Researcher: The target is a phosphotyrosine protein phosphatase from Microbacterium, possibly a single domain, and the binder is a nanobody.

Target sequence: MPPLHVLFVCSRNRLRSPTAEAVFRDWPGIEVASVGLKPDAEEVATPEDIAWADLILVMEPTHKRELSRRFVPQLRDTRVVVLGIPNDYGFMDADLVERLRRVVPRHLP

Starting nanobody: QVQLVESGGGLVQAGDSLRLSCAASGLTLSTYLTGWFRQAPGREREFVASILSSGRTFYGTDSVKGRFAISRDNAKNTMYLQMNSLKPEDTAVYYCAALNVSLSSPPYSYWGQGTQVTVSS

Modelled complex:
Amino acid sequence: MPPLHVLFVCSRNRLRSPTAEAVFRDWPGIEVASVGLKPDAEEVATPEDIAWADLILVMEPTHKRELSRRFVPQLRDTRVVVLGIPNDYGFMDADLVERLRRVVPRHLP
Amino acid sequence: QVQLVESGGGLVQAGDSLRLSCAASGLTLSTYLTGWFRQAPGREREFVASILSSGRTFYGTDSVKGRFAISRDNAKNTMYLQMNSLKPEDTAVYYCAALNVSLSSPPYSYWGQGTQVTVSS
């Protein structure tokens, strides 16, 4: 079976979404990546990134709204889930890792 | 026995370069979420740079990204931080860290003892 492509999204792809990518990289049956929506993001989201994803996990409701506005053709039937993880964490923050481990797995195969 | 040992710090002038090393034993760096942090006197520890097992890199600020480069040599189990165009505000103790993010256990981290970098004007 080909892996399910999971894309994590936040604003700048420097803290929350890269941490999520790292935490779930070894989850069985998926392939993970992360991007940011702002033009100064580490990896700026492209239509190719959105089209690649089978499941998109965004940190805040504003991220879902922006994706839906900008990437209509690529998002056709793609499931977009809002994780509800605020921008209060640093990279490798243990509390962020614990929150991700609690809220993400129920959306994965 | 897990051990992370930083080296390569020192006293340099503004504009100089330094290369920091983090040699690991008792763990395989490429299987952890690894990176560099720094702490200046009277300030909170801040994230500098990280490298994932895939080789993808992340930097804490745009100022660091344009001047610092993180890398890893898996054969030597060693992570590096190349620091160019150093500024006095880069003065800090630099720590390497490895965080276990395996879902089979609660997360935990290992930290080195730190290496001092001092940049004079």

Which site are we considering?

Modeller: The target's helical stretches Pro18 to Val23 and Ala94 to Arg101, with nearby loop residues including Arg14, Arg25, Glu42, Phe91 and Met92. Numbering is sequential along each chain, without an antibody scheme. All structures and binding effects here are computed, not measured.

Researcher: Each design is compared with its parent, the best so far. What about Y59I in CDR2 with P107R in CDR3?

Modeller: The starting nanobody has no reliable placement, so neither old residue has known partners. The pair underperforms in silico. Placement stays uncertain, leaving no contacts to explain why.

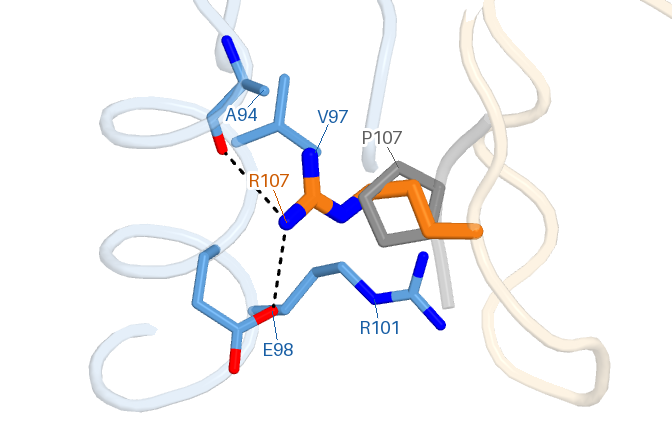
P107R near target Ala94, Val97, Glu98 and Arg101, with the old side chain gray, the new one orange and target residues blue. These views use one predicted model apiece and draw its polar contacts as dashes; the discussion ignores those that don't recur across predictions.

Researcher: And V101Q with S105Q, both in CDR3?

Modeller: Again, the original contacts are unknown. The calculation disfavors this design, which also finds no dependable position on the target.

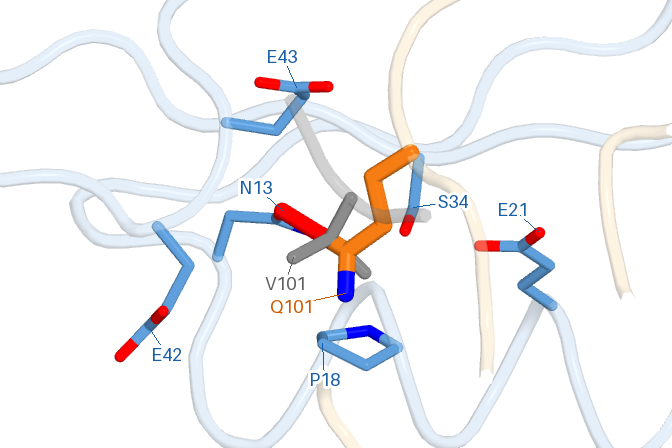
V101Q, with the old binder laid onto the new pose, near target Pro18, Glu21, Glu42 and Glu43.

Researcher: What about Y59F with P107I?

Modeller: Starting from the same unplaced Tyr59 and Pro107, the modelled interface improves, and this becomes the parent. Phe59 grazes target Arg14 and Glu42, while Ile107 rests against target Ala94, Val97, Glu98 and Arg101. Isoleucine plausibly suits the nonpolar parts of that helix, though the two replacements share the credit.

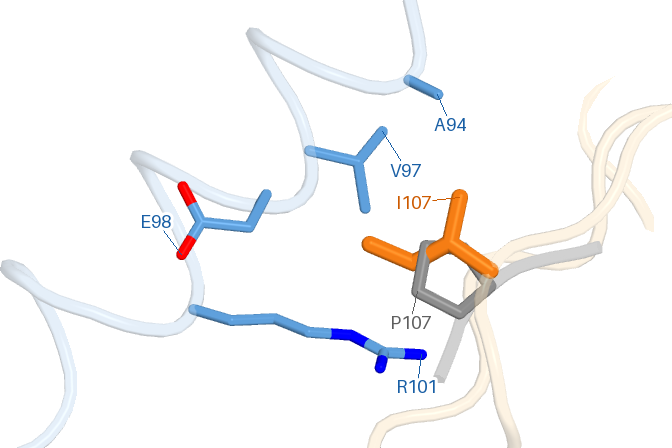
P107I beside target Ala94, Val97, Glu98 and Arg101.

Researcher: How about T57P and F59H in CDR2, plus L103P and S104G in CDR3?

Modeller: Thr57 brushes target Glu42, Phe59 brushes Arg14 and Glu42, Leu103 lies against Phe24 and Trp27, and Ser104 has no lasting partner. The set is strongly favored by the calculation and carried forward. His59 makes backbone and side-chain hydrogen bonds with target Glu42, while binder Lys65 trades its salt bridge there for packing. Pro57 still brushes Glu42, Pro103 only skims target Arg101, and Gly104 stays free. The hydrogen bonds may help, as may reshaped loops, but no replacement is isolated.

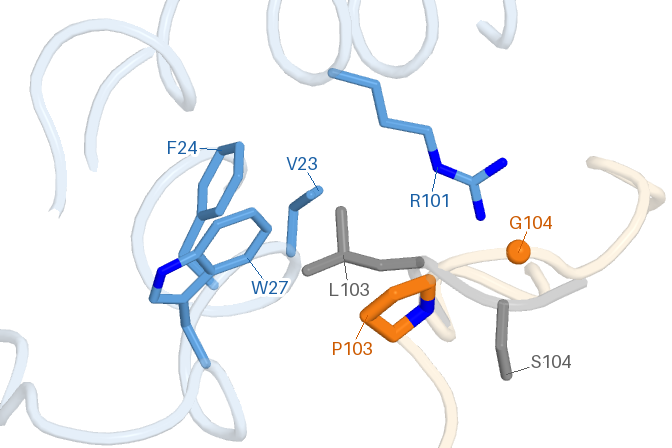
L103P and S104G near target Val23, Phe24, Trp27 and Arg101.

Researcher: What does S102T do in CDR3?

Modeller: Ser102 has a backbone hydrogen bond with target Arg101. Predicted binding is essentially unchanged, so the parent stays. Threonine keeps the bond, and binder Pro103 now meets target Val23. The extra methyl seems tolerated.

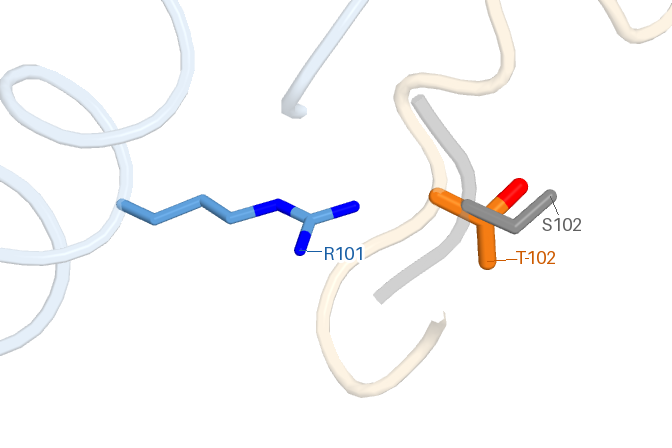
S102T beside target Arg101.

Researcher: And H59Y, restoring the starting residue?

Modeller: His59 holds target Glu42 through hydrogen bonds. With the replacement, the modelled interface deteriorates sharply. Tyrosine only grazes target Arg14 and Glu42, and binder Phe37 and Phe58 lose their packing on target Phe91. Although Lys65 regains its salt bridge, the smaller, polar histidine ring apparently fits here much better.

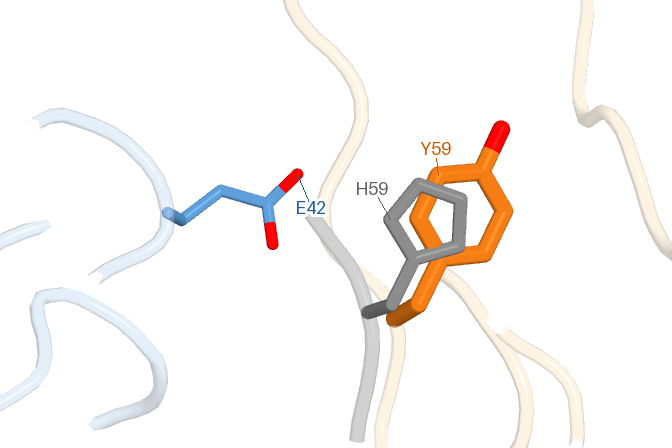
H59Y beside target Glu42.

Researcher: What about S50D in CDR2 together with S102T?

Modeller: Ser50 sits against target Phe91, and Ser102 bonds with target Arg101. The pair is predicted to impair binding severely, and the nanobody loses its defined placement. Since S102T alone is neutral, aspartate is the likely cause: burying a charge against an aromatic ring is costly.

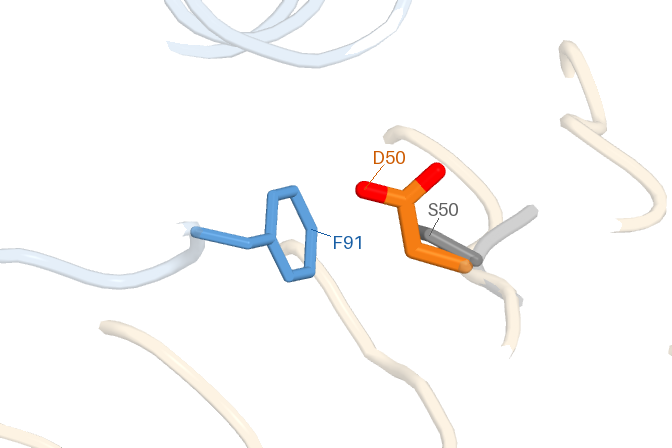
S50D near target Phe91, with the variant laid onto the earlier design's pose.

Researcher: How does L52V fare in CDR2?

Modeller: Leu52 leans on target Glu21. This design underperforms badly in silico. Valine keeps no steady contact, and binder Phe58 comes away from target Arg14 and Phe91. Leucine's longer reach probably supports the surrounding packing.

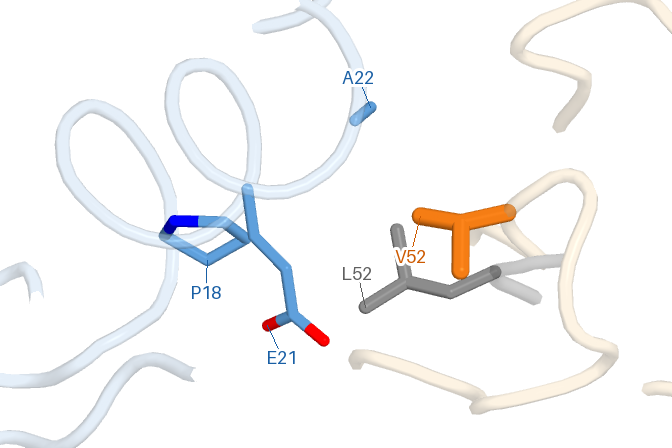
L52V near target Pro18, Glu21 and Ala22.

Researcher: And T34V in CDR1 combined with H59Y?

Modeller: Thr34 lightly touches target Phe91 and Met92, while His59 bonds with target Glu42. The combination is disfavored by the calculation. Val34 skims only Phe91, and Tyr59 again lacks the hydrogen bonds, which probably accounts for the loss.

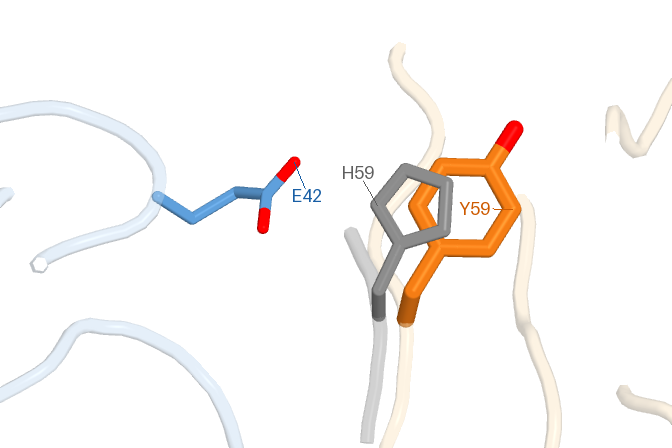
H59Y, from the paired design, beside target Glu42.

Researcher: What happens with L33F in CDR1 and S102D?

Modeller: Leu33 contacts target Phe91, and Ser102 has its backbone bond with target Arg101. The modelled interface deteriorates greatly. Yet Phe33 reaches target Thr19, Ala22 and Met92 as well as Phe91, and Asp102 keeps the bond. The contacts don't explain this, and either replacement could be responsible.

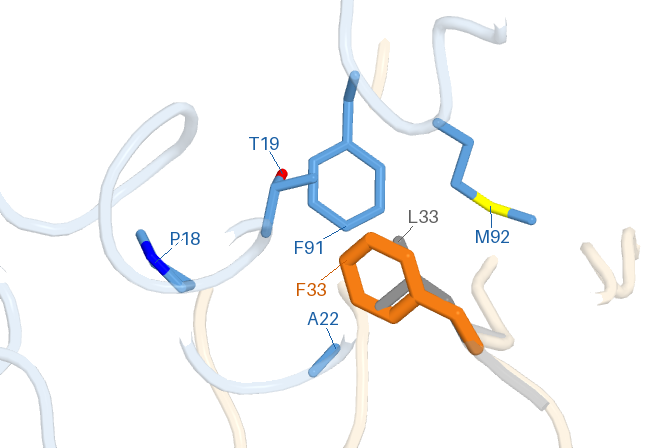
L33F among target Pro18, Thr19, Ala22, Phe91 and Met92.

Researcher: What about S53W in CDR2?

Modeller: Ser53 nestles against target Arg25 and hydrogen-bonds to it. The replacement is predicted to impair binding. Tryptophan lies against target Ala22 and Arg25 but loses the bond, suggesting that added bulk cannot substitute for the small hydroxyl.

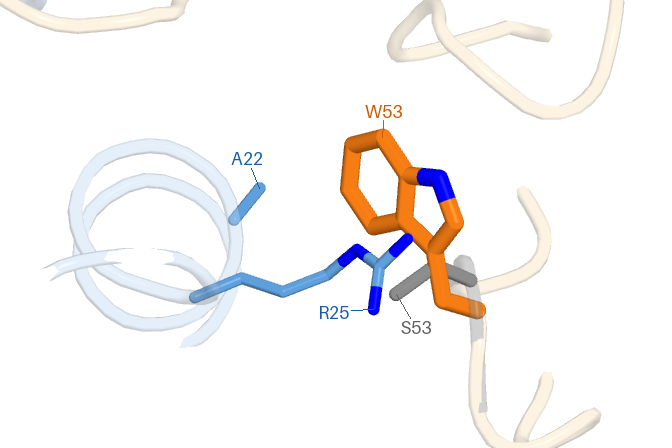
S53W beside target Ala22 and Arg25.

Researcher: And V101I?

Modeller: Binder Val101 contacts target Val23 and Val97, with a backbone hydrogen bond to target Arg101. The design outperforms its parent in silico and takes its place. Isoleucine keeps all this and reaches target Ala22, while binder His59 gains a backbone bond with target Arg14. The extra carbon likely fills the hydrophobic patch more fully.

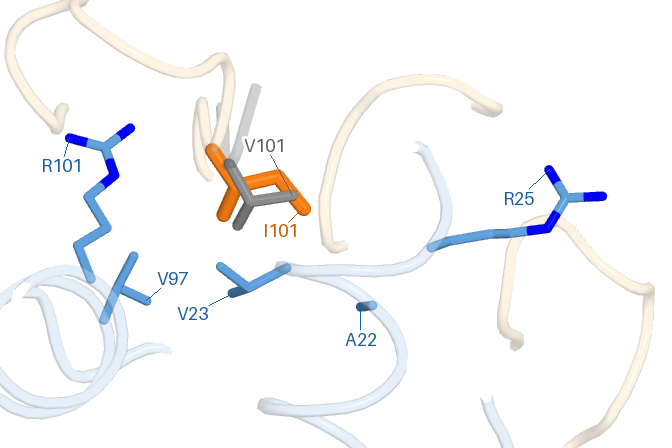
V101I among target Ala22, Val23, Arg25, Val97 and Arg101.

Researcher: What does T34V do alone?

Modeller: In this parent, Thr34 just grazes target Phe91. The calculation favors the replacement, and it is kept. Valine lightly touches both Phe91 and Met92 of the target. Exchanging a hydroxyl for a methyl may suit these nonpolar neighbors, although the contacts change little.

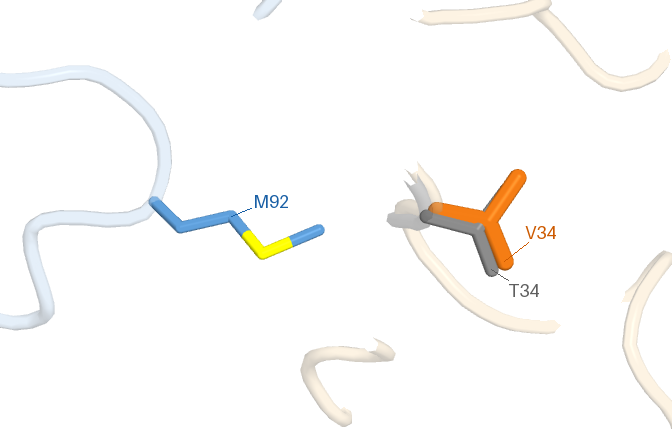
T34V near target Met92.

Researcher: How about F58Y in CDR2?

Modeller: Phe58 sits among target Arg14, Pro18, Glu42 and Phe91. The design is heavily disfavored by the calculation. Tyrosine has the same partners, so the contacts offer no explanation. Perhaps its hydroxyl is crowded, or buried without a hydrogen bond.

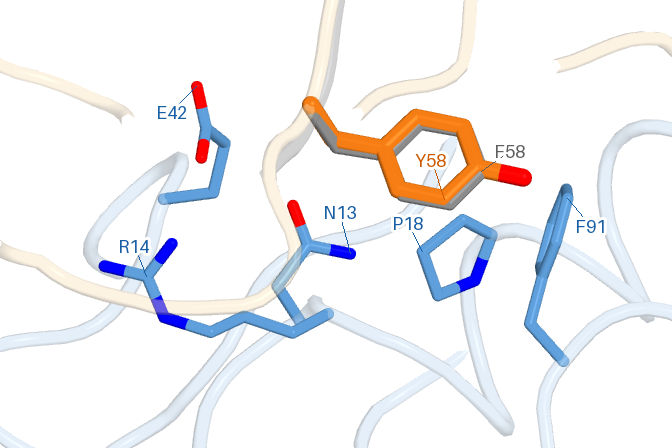
F58Y among target Asn13, Arg14, Pro18, Glu42 and Phe91.

Researcher: And I101M?

Modeller: Ile101 covers target Ala22, Val23 and Val97, and bonds with Arg101 through the backbone. The modelled interface deteriorates. Methionine loses Val97 while keeping the rest, so a branched hydrophobic chain seems to span the patch better than a flexible, unbranched one.

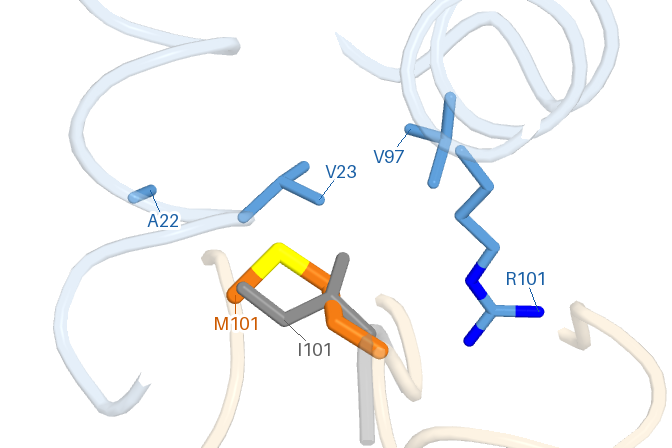
I101M among target Ala22, Val23, Val97 and Arg101.

Researcher: What about S53K with I101T?

Modeller: Ser53 bonds with target Arg25, and Ile101 has the contacts just described. Together the replacements are predicted to impair binding greatly. Lys53 gains a salt bridge with target Asp26 but loses the Arg25 hydrogen bond, while Thr101 retains only target Val23. Both losses could matter, and their shares cannot be separated.

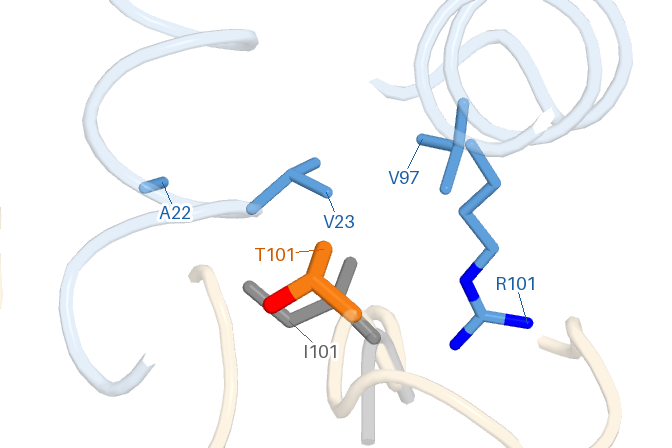
I101T near target Ala22, Val23, Val97 and Arg101.

Researcher: Which design is best overall?

Modeller: The one carrying T34V, T57P, Y59H, V101I, L103P, S104G and P107I. It far outperforms the start in silico, with a confidently modelled interface.

Final nanobody: QVQLVESGGGLVQAGDSLRLSCAASGLTLSTYLVGWFRQAPGREREFVASILSSGRPFHGTDSVKGRFAISRDNAKNTMYLQMNSLKPEDTAVYYCAALNISPGSPIYSYWGQGTQVTVSS

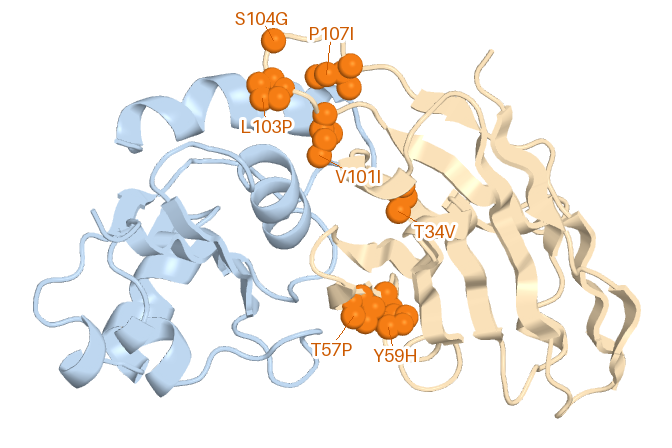
The final complex, with the target pale blue, the binder pale orange and side chains that differ from the start as orange spheres.

Researcher: What does this target want from a binder?

Modeller: The predictions favor branched hydrophobic residues on its helices: binder Ile101 across target Ala22, Val23 and Val97, Ile107 along Ala94 to Arg101, and Leu52 reaching Glu21 and Ala22. Target Phe91 and Met92 take a largely nonpolar cover from binder Leu33, Phe37, Phe47, Phe58 and Leu99, with Val34 at the edge and a small, uncharged Ser50.

Polar anchors complete the interface. Binder His59 bonds with target Glu42 and Ser53 with Arg25, binder Arg56 and Asp62 form salt bridges with target Glu21 and Arg14 respectively, and CDR3 makes backbone bonds with target Arg101.

In the binder, the predictions argue against tyrosine at 58 or 59, a shorter chain at 52, tryptophan at 53, methionine at 101 and probably a negative charge at 50.